Client: The site I want to cover asks for two kinds of chemistry at once. A helix face offers greasy patches between acidic and basic side chains, a strand edge runs beside it, and the nearby loops carry more charge and polar groups. A binder has to bury oily surface without leaving charges unanswered. The target is the VRR-NUC domain containing protein from an uncultured Caudovirales phage, and the binder is an antibody Fv.
Target sequence: MNVKTFKKTYKKSVPKPKNAPESEANQQEIVIKYLRLAYPHALYCASAGGMRTSYLQAIKMKRTGYVKGFPDLFIYEPNQDYHGLAIEMKKEKKGVASPEQKSWQEQLRNRGYASYICKGSEEAIKVIDEYFNS
Starting VH and VL: VH: QVKLVESGGGVVQPGRSLRLSCEASGFRVLLHDIHWVRQAPGKGLEWVAVISEINGDTYYADSVKGRFTISRDNSKNTVFMQMDSLRAEDTAVYYCHRALESRVITKYYWGQGTLVTVSS VL: DIQMTQSPSTLSASVGDRVTITCRASQFIGNSLAWYQQKPGKAPKLLIYKASNLHSGVPSRFSGSGSETHFTLTISSLQPDDVATYYCQERYSYPWTFGQGTKVEIK

Co-folded model of the target and the binder:
Amino acid sequence: MNVKTFKKTYKKSVPKPKNAPESEANQQEIVIKYLRLAYPHALYCASAGGMRTSYLQAIKMKRTGYVKGFPDLFIYEPNQDYHGLAIEMKKEKKGVASPEQKSWQEQLRNRGYASYICKGSEEAIKVIDEYFNS
Amino acid sequence: QVKLVESGGGVVQPGRSLRLSCEASGFRVLLHDIHWVRQAPGKGLEWVAVISEINGDTYYADSVKGRFTISRDNSKNTVFMQMDSLRAEDTAVYYCHRALESRVITKYYWGQGTLVTVSS
Amino acid sequence: DIQMTQSPSTLSASVGDRVTITCRASQFIGNSLAWYQQKPGKAPKLLIYKASNLHSGVPSRFSGSGSETHFTLTISSLQPDDVATYYCQERYSYPWTFGQGTKVEIK
């Protein structure tokens, strides 16, 4: 499948609840499918920090170095202005960054990383395309 | 390498409209806050407006609210400012401005400016 | 809105003199202050960002100091090329505001 076909059809490839905005997880899946198709050599990793965990597992994550608010997706590819790109995924219409997420954005930008809060897959895909076209 | 080029200035009568353009090269306007700053002849600098990265939220100085509208066309890599109901006090050189600063990089860019003269 | 008060409005000095320009903010702005040099017919040129950081390519005779509400730009030894108008700008909150400018002249 090419990029043009993907952009025409990607909303059809993800099941949609009746009359509801897509979840952050569903939006992120679309973004990852796009990233693999359009930028197959890009180095990236998603964070597991937003997943539901038991109390004990959350303690283990913190002890092993997870810091609250770390971005959902990090693309380790530099462009002209930045060392890499962090994306925080939010619900298409009503997502609001937490104080921890805003702090991460500020600290990343101060260290030369691009960091954006994206409401839905369409906005995230646009940001990724613009980032690689810089 | 990075350039901002303003255009669309000219001489107009009070009450008329003008549209300014700021064409960017060497970076993508979607990913940055882009500002307009003006300077009346022989006067100081005055911030006018901004369009925010990504979401395109806009903010305006009180002196231009309701009369000026900033917008962005990503396909042209260009920011516009529609100036309606122009007044003599709007006579100025209009600059387009982008800045990026962090511990590791500082990039401040200004265009050359475009002159708007509002006069009978 | 934040009001930026710059002094003096005009300053005459001899080549080699130490020159100090001050800028006061009506509210706390931390270190979110820039200093610009502007020559007639040109866009402003950044000298100092975040109150005290010298921009790349700016001569070392320029320095900035201060924080919170009181800021200074210093030219340690005035040169003929430094004849210009200087502006401070807060970059803390919208609307961004500038000082009214300081015109520096050689006696």

Consultant: Everything I say about structure or binding comes from computed predictions; none of it has been measured. Residues are numbered sequentially along each chain, and I call the starting design the template until a mutant replaces it.

Client: Tell me if VH Phe27Tyr with Leu30Val, both in CDR-H1, compromises binding.

Consultant: Yes, predicted binding is badly compromised, so the template stays. In the template, Phe27 only grazes target Asp81, while Leu30 lies against target Lys126 and Glu130. The mutant has no reliable predicted placement. Valine's shorter side chain may cover the helix less well, but the two substitutions can't be separated.

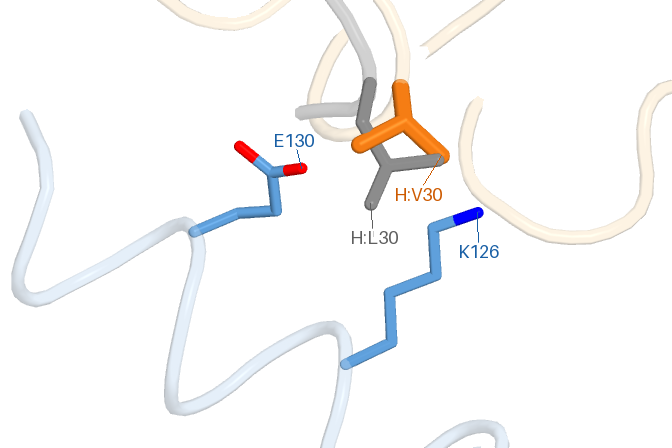
Close-up of VH Leu30Val, with the old side chain gray, the new one orange and target Lys126 and Glu130 blue. Throughout, dashed lines are the polar contacts of just the one model drawn; the text goes by what most predictions agree on, which may be fewer bonds.

Client: True or false: the VH Arg28Trp, Leu30Phe, His32Asp and Val104Ile mutant, with three changes in CDR-H1 and one in CDR-H3, binds the target less tightly than the template does.

Consultant: True, it is predicted to bind far less tightly, and the template is kept. Arg28 pairs its charge with target Glu130 and also covers Asn133 and Ser134. Leu30 sits on Lys126 and Glu130, His32 on Tyr82, and Val104 makes only glancing contacts. None of these can be traced in the mutant, whose pose is uncertain. Losing the positive charge at 28 may contribute, though four changes came together.

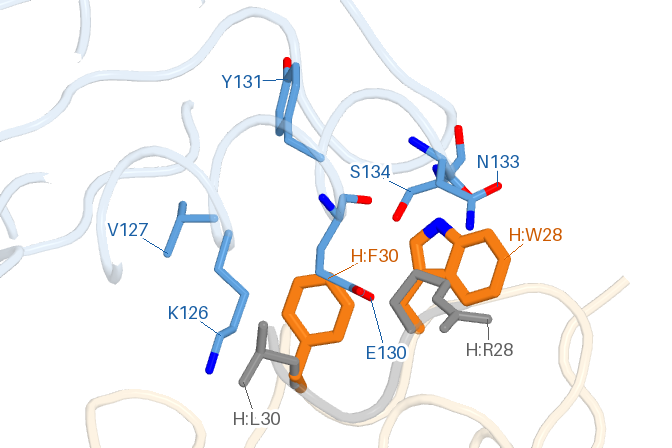
Close-up of VH Arg28Trp and Leu30Phe, laid onto the earlier design's pose, with target Lys126, Val127, Glu130, Tyr131, Asn133 and Ser134.

Client: Is binding to the target preserved in the VH Leu100Tyr mutant, a single CDR-H3 substitution?

Consultant: No, it's predicted to be greatly reduced, and the template stands. Leu100 nestles against target Asp81 and Tyr82, and with tyrosine there the model no longer settles on a pose. The bulkier, more polar ring may not suit the space this particular template leaves for it.

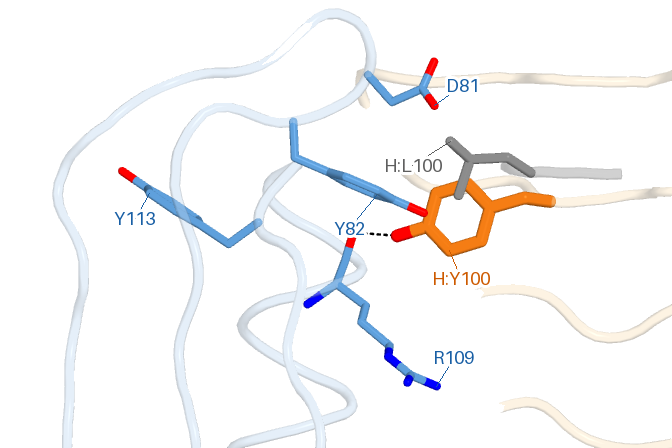
Close-up of VH Leu100Tyr with target Asp81, Tyr82, Arg109 and Tyr113.

Client: True or false: VH Arg28Thr, in CDR-H1, would boost the binder's affinity for the target.

Consultant: False; predicted affinity drops sharply, so the template is unchanged. This substitution is alone, so the loss belongs to it. Arg28 has a salt bridge with target Glu130 and contacts Asn133 and Ser134, but the mutant gives no dependable pose. Threonine is both small and uncharged, so it probably replaces neither the arginine's coverage nor its charge.

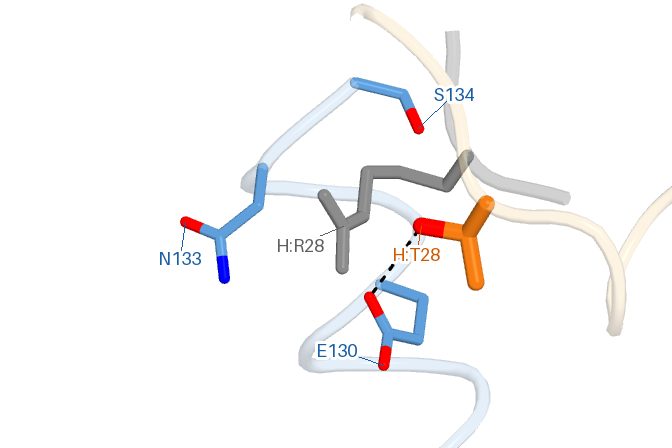
Close-up of VH Arg28Thr with target Glu130, Asn133 and Ser134.

Client: Where does the VH mutant with Arg28Asn and Leu31Glu in CDR-H1, plus Glu53Leu and Ile54Asn in CDR-H2, stand relative to the template in binding the target?

Consultant: Far behind it, by prediction, and the template carries on. Leu31 rests on target Tyr116, Val127, Glu130 and Tyr131, and its backbone hydrogen-bonds to Tyr116. Glu53 pairs with Arg109 and touches Tyr116; Ile54 covers Tyr116, Glu123 and Val127; Arg28 pairs with Glu130. The mutant's placement is too uncertain to show what survives. A negative charge at 31, close to Glu130, is a plausible problem, but only one of four changes.

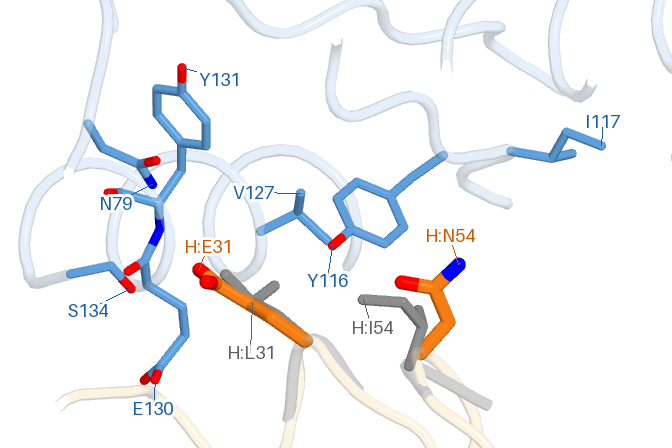
Close-up of VH Leu31Glu and Ile54Asn, laid onto the earlier design's pose, with target Asn79, Tyr116, Ile117, Val127, Glu130, Tyr131 and Ser134.

Client: Tell me if VH Leu30Ser in CDR-H1, Ile54Val and Gly56Ser in CDR-H2, and Arg103Pro in CDR-H3 together compromise binding.

Consultant: Yes, severely, according to the prediction, and the template remains. Leu30 and Ile54 supply greasy cover on the helix, and Gly56 has no lasting contact. Arg103 holds target Asn110 through backbone hydrogen bonds, although its positive charge lies near that of Arg111. The mutant yields no trustworthy pose. Proline's limited capacity for backbone hydrogen bonding may hurt, but the blame can't be assigned within the set.

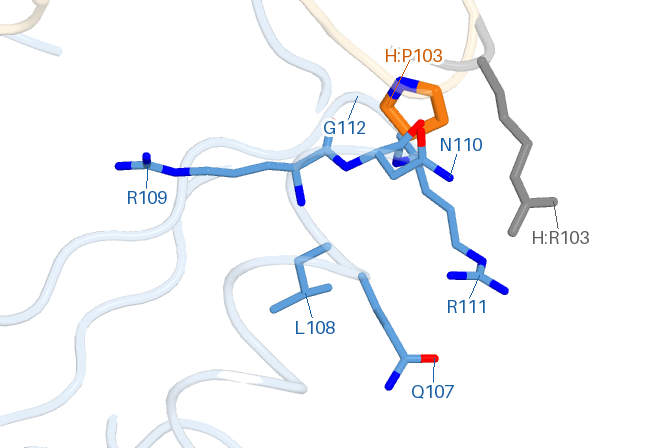
Close-up of VH Arg103Pro, laid onto the earlier design's pose, with target Gln107, Leu108, Arg109, Asn110, Arg111 and Gly112.

Client: True or false: the VH Glu53Asp mutant, changed only in CDR-H2, binds the target less tightly than the template does.

Consultant: False; it is predicted to bind more tightly, and it becomes the new template. Asp53 keeps both the salt bridge with target Arg109 and the contact with Tyr116. Arg103 even loses one of its backbone hydrogen bonds to Asn110. The acid's charge is retained, but the contacts don't explain why the shorter version does better.

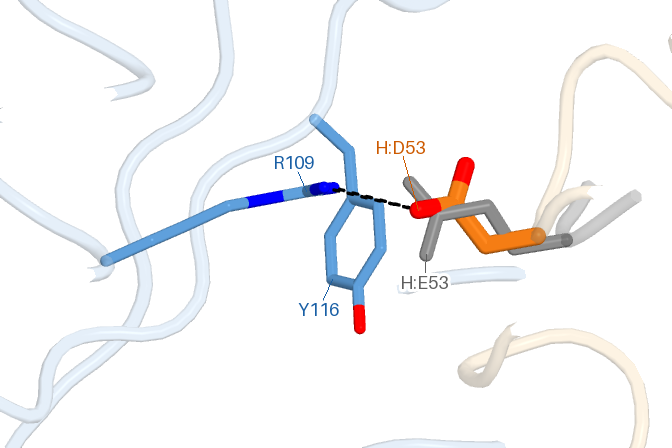
Close-up of VH Glu53Asp with target Arg109 and Tyr116.

Client: Is binding to the target preserved in the mutant with VH Ser102Asn and Ile105Leu, both in CDR-H3?

Consultant: No, it's predicted to be reduced, and the Asp53 template stays. Asn102 still rests on target Asn110, and Leu105, like Ile105, merely skims Asp81. Elsewhere, His32 gains a hydrogen bond to Tyr82 while Leu31 loses Val127. That lost greasy contact may matter, but the changes are too mixed to settle it.

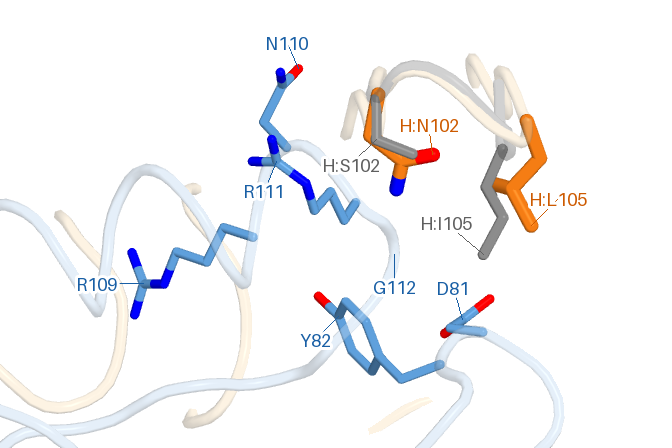
Close-up of VH Ser102Asn and Ile105Leu with target Asp81, Tyr82, Arg109, Asn110, Arg111 and Gly112.

Client: True or false: VH Leu30Ile in CDR-H1 with Ile105Val in CDR-H3 would boost the binder's affinity for the target.

Consultant: False; predicted affinity goes down, and the template is retained. Ile30 touches target Lys126 and Glu130 just as Leu30 does, and Val105 brushes Asp81 as Ile105 does. The contacts therefore give no explanation, and the pair can't be divided.

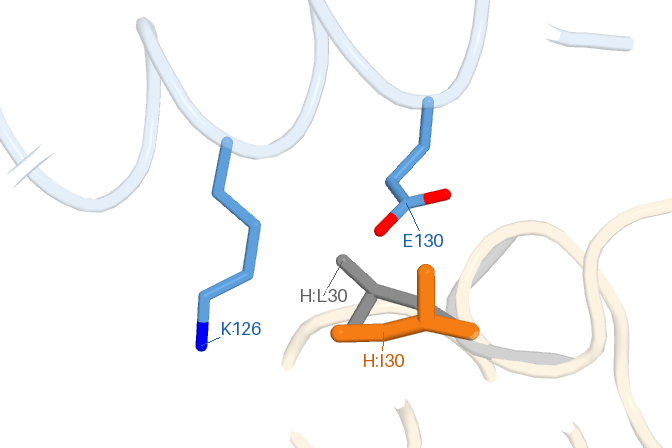
Close-up of VH Leu30Ile with target Lys126 and Glu130.

Client: Where does the mutant with VH Asp53Asn in CDR-H2 and Arg103Phe in CDR-H3 stand relative to the template in binding the target?

Consultant: Behind it, in the prediction, so the template holds. Asn53 still contacts target Tyr116 but loses the salt bridge with Arg109. Phe103 keeps the backbone hydrogen bond with Asn110 and adds contact with Arg111, while His32 gains a hydrogen bond to Asp81. Uncharged asparagine cannot pair with Arg109, which may outweigh those gains, though Phe103 could share the blame.

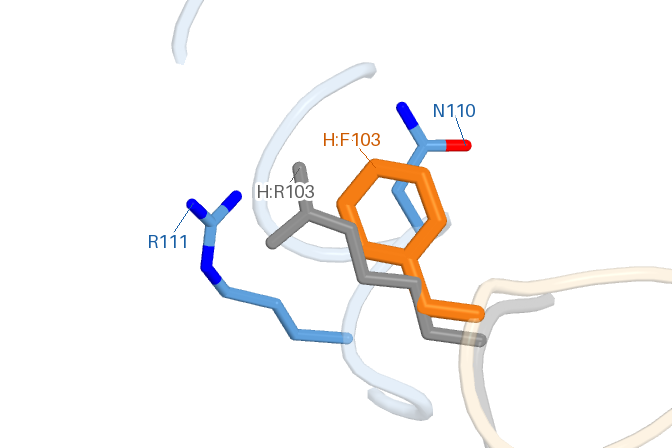
Close-up of VH Arg103Phe with target Asn110 and Arg111.

Client: Tell me if VH Arg28Phe in CDR-H1 with Ile54Val in CDR-H2 compromises binding.

Consultant: It doesn't; predicted binding strengthens greatly, and this mutant becomes the template. Arg28's salt bridge with target Glu130 disappears, but Phe28 covers Glu130 and Asn133. Val54 keeps Tyr116, Glu123 and Val127 while dropping Cys118, and Leu31 loses Tyr131. The broad aromatic ring may make up for the missing charge, but the two substitutions share the credit.

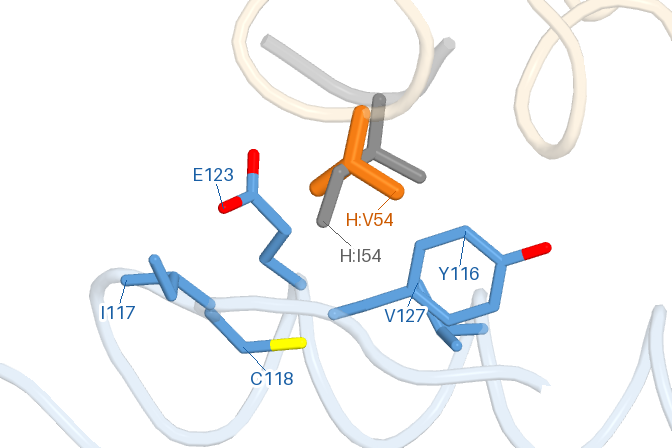
Close-up of VH Ile54Val with target Tyr116, Ile117, Cys118, Glu123 and Val127.

Client: True or false: the mutant with VH Asp53Gln in CDR-H2 and Ser102Ala in CDR-H3 binds the target less tightly than the template does.

Consultant: True, by a wide predicted margin, so the template is kept. Gln53 still touches target Tyr116 but has no charge to pair with Arg109. Ala102 keeps its contact with Asn110. Ile105 gains His83 and Gly112, while Arg103 loses Arg111. The missing salt bridge is a likely cause, though Ser102Ala isn't cleared.

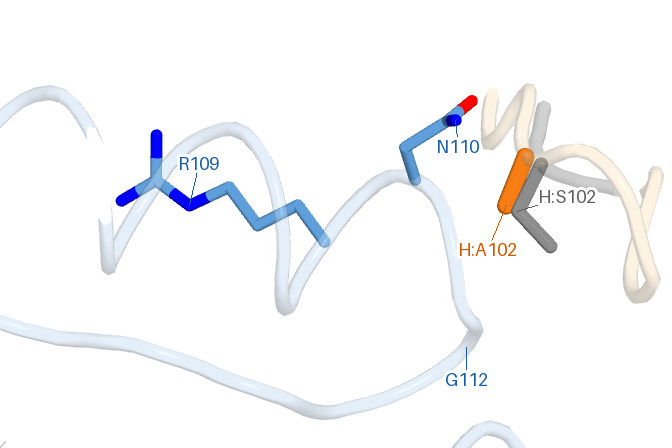
Close-up of VH Ser102Ala with target Arg109, Asn110 and Gly112.

Client: Is binding to the target preserved in the mutant with VH Gly26Thr and Phe28Trp in CDR-H1, plus Ser102Gly and Arg103Glu in CDR-H3?

Consultant: No, it's predicted to be much reduced, and the template stays. Gly26's backbone hydrogen-bonds to target Gln80, Phe28 covers Glu130 and Asn133, Ser102 meets Asn110, and Arg103 contacts Asn110 and Arg111. The model can't place the mutant with confidence. Tryptophan may be too large for phenylalanine's spot, but that is one suspect among four.

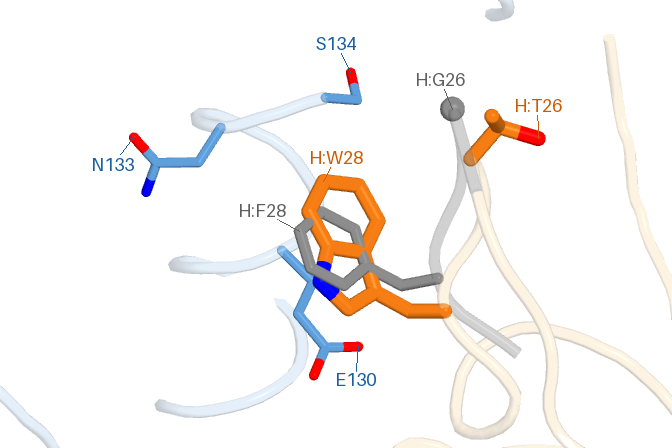
Close-up of VH Phe28Trp and Gly26Thr with target Glu130, Asn133 and Ser134.

Client: True or false: VH Phe28Asn and Leu30Arg in CDR-H1, Val54Thr in CDR-H2 and Arg103Glu in CDR-H3 would together boost the binder's affinity for the target.

Consultant: False; predicted affinity falls steeply, and the template survives. Asn28 hydrogen-bonds to the backbone of target Glu130 but loses Asn133. Arg30 pairs with Glu130, yet sits near the like charge of Lys126. Thr54 keeps only Tyr116, losing Glu123 and Val127. Glu103 adds hydrogen bonds to Asn110 but leaves Arg111. Overall, the new polar contacts probably don't repay the lost greasy cover.

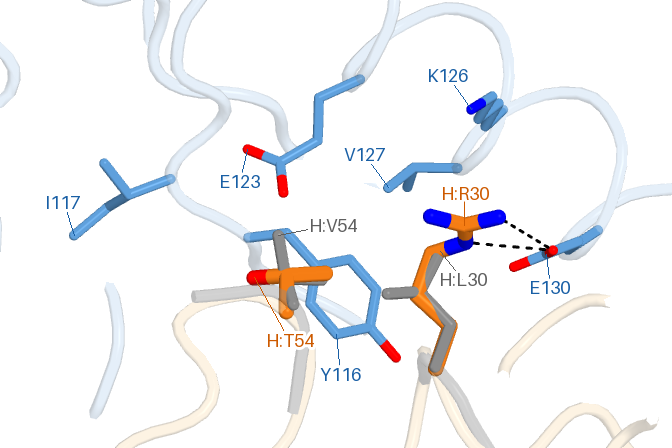
Close-up of VH Leu30Arg and Val54Thr with target Tyr116, Ile117, Glu123, Lys126, Val127 and Glu130.

Client: Where does the mutant with VH Leu30Phe and Leu31Phe, neighbours in CDR-H1, stand relative to the template in binding the target?

Consultant: Far behind it, on the predictions, and the template is unchanged. Leu30 covers target Lys126 and Glu130; Leu31 covers Tyr116, Val127 and Glu130, with a backbone hydrogen bond to Tyr116. No clear pose emerges for the mutant. Two larger rings side by side may crowd the helix, though either could be responsible.

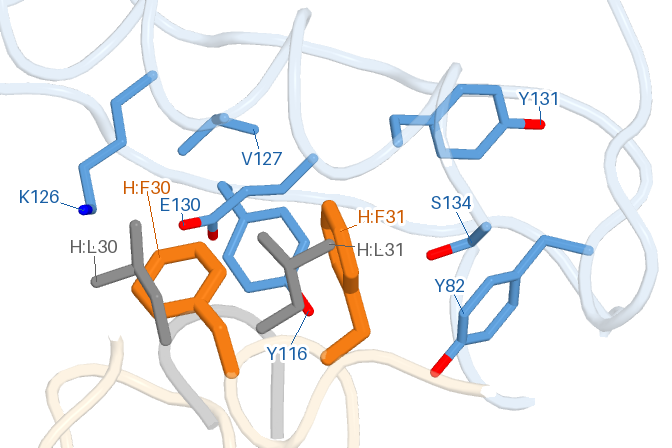
Close-up of VH Leu31Phe and Leu30Phe with target Tyr82, Tyr116, Lys126, Val127, Glu130, Tyr131 and Ser134.

Client: Tell me if VH Asp33Tyr in CDR-H1 with Leu100Tyr, Val104Glu and Thr106Val in CDR-H3 compromises binding.

Consultant: It doesn't; predicted binding improves, and this mutant is the new template. Leu100 contacts target Asp81 and Tyr82; Tyr100 keeps Tyr82, adds Arg109 and hydrogen-bonds to the backbones of Arg109 and Gly112. Glu104 trades contact with His83 for a hydrogen bond to it. Tyr33 just reaches Arg109, and position 106 has no lasting contact before or after. His32 gains Asp81 and a hydrogen bond to Tyr82, Leu31 regains Tyr131, and Lys107 loses its salt bridge with Asp81. The added polar contacts may explain the gain, but it belongs to the set: Leu100Tyr alone failed in the starting design.

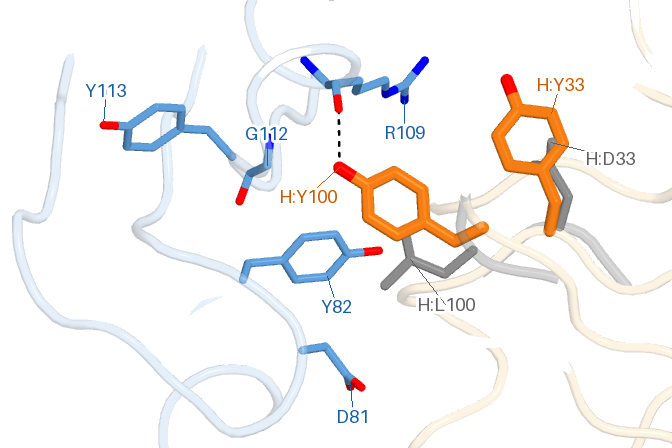
Close-up of VH Leu100Tyr and Asp33Tyr with target Asp81, Tyr82, Arg109, Gly112 and Tyr113.

Client: True or false: the mutant with VH Leu30His and His32Tyr in CDR-H1, plus Ser102Asn and Ile105Asn in CDR-H3, binds the target less tightly than the template does.

Consultant: True, far less tightly by prediction, so the template stays. His30 hydrogen-bonds to target Glu130 but loses Lys126. Tyr32 hydrogen-bonds to Asp81 and still touches Tyr82. Asn102 swaps Arg111 for Gly112, while Asn105 loses Tyr82, His83 and Gly112 altogether. Lys107 recovers its salt bridge with Asp81, but Tyr100 loses its contact with Arg109 and its hydrogen bond to Gly112. Replacing greasy Ile105 with polar asparagine may be costly, though it is one of four changes.

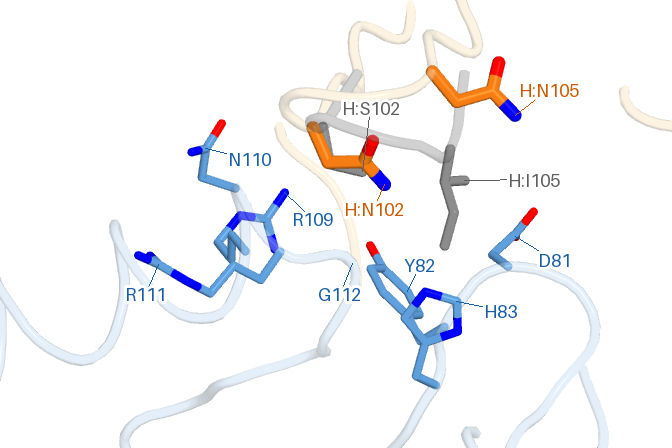
Close-up of VH Ser102Asn and Ile105Asn with target Asp81, Tyr82, His83, Arg109, Asn110, Arg111 and Gly112.

Client: Which design finishes best?

Consultant: The one carrying Phe28, Tyr33, Asp53, Val54, Tyr100, Glu104 and Val106 in VH. It is predicted to bind far better than the starting design.
Final VH and VL: VH: QVKLVESGGGVVQPGRSLRLSCEASGFFVLLHYIHWVRQAPGKGLEWVAVISDVNGDTYYADSVKGRFTISRDNSKNTVFMQMDSLRAEDTAVYYCHRAYESREIVKYYWGQGTLVTVSS VL: DIQMTQSPSTLSASVGDRVTITCRASQFIGNSLAWYQQKPGKAPKLLIYKASNLHSGVPSRFSGSGSETHFTLTISSLQPDDVATYYCQERYSYPWTFGQGTKVEIK

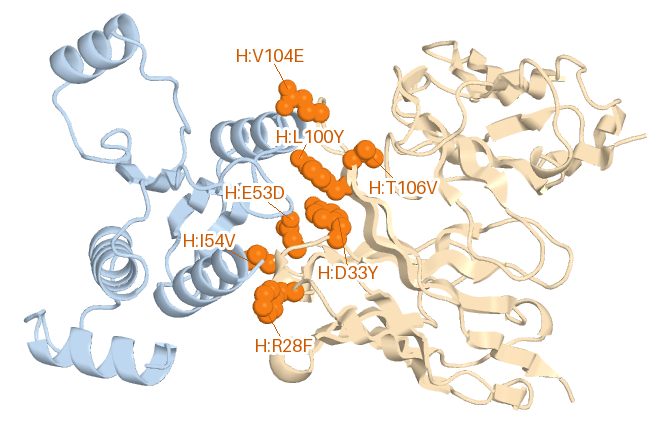
The whole final complex, with the target pale blue, the binder pale orange and the side chains that differ from the start shown as orange spheres.

Client: What does this target want from a binder?

Consultant: The predictions favor a greasy CDR-H1 and CDR-H2 surface against the helix, with charge placed where the target can answer it. All the binder contacts described here come from VH. At 28, they favor phenylalanine over target Glu130 and Asn133; threonine alone fails against the original arginine, and asparagine and tryptophan fail in company. Leucine is the safest choice at 30 and 31, since every replacement tried there loses, though always alongside other changes. At 54, valine or isoleucine fits, while asparagine and threonine appear only in losing sets.

Client: And the charged and polar side?

Consultant: Position 53 wants an acid facing target Arg109, and aspartate beats glutamate in a direct comparison. Leucine, asparagine and glutamine all lose there, each with partners. In CDR-H3, Tyr100 and Glu104 are favored as part of their winning set, not as proven single changes. Ile105 is best left greasy, and His32 left alone. No replacement tried at Ser102 or Arg103 helps, even though Arg103 lies near the target's like-charged Arg111. Arg98, which pairs with target Asp81, was never varied, so its importance remains an expectation. Above all, the predictions advise against giving up greasy cover on the helix for new polar contacts, or removing the acid that faces Arg109.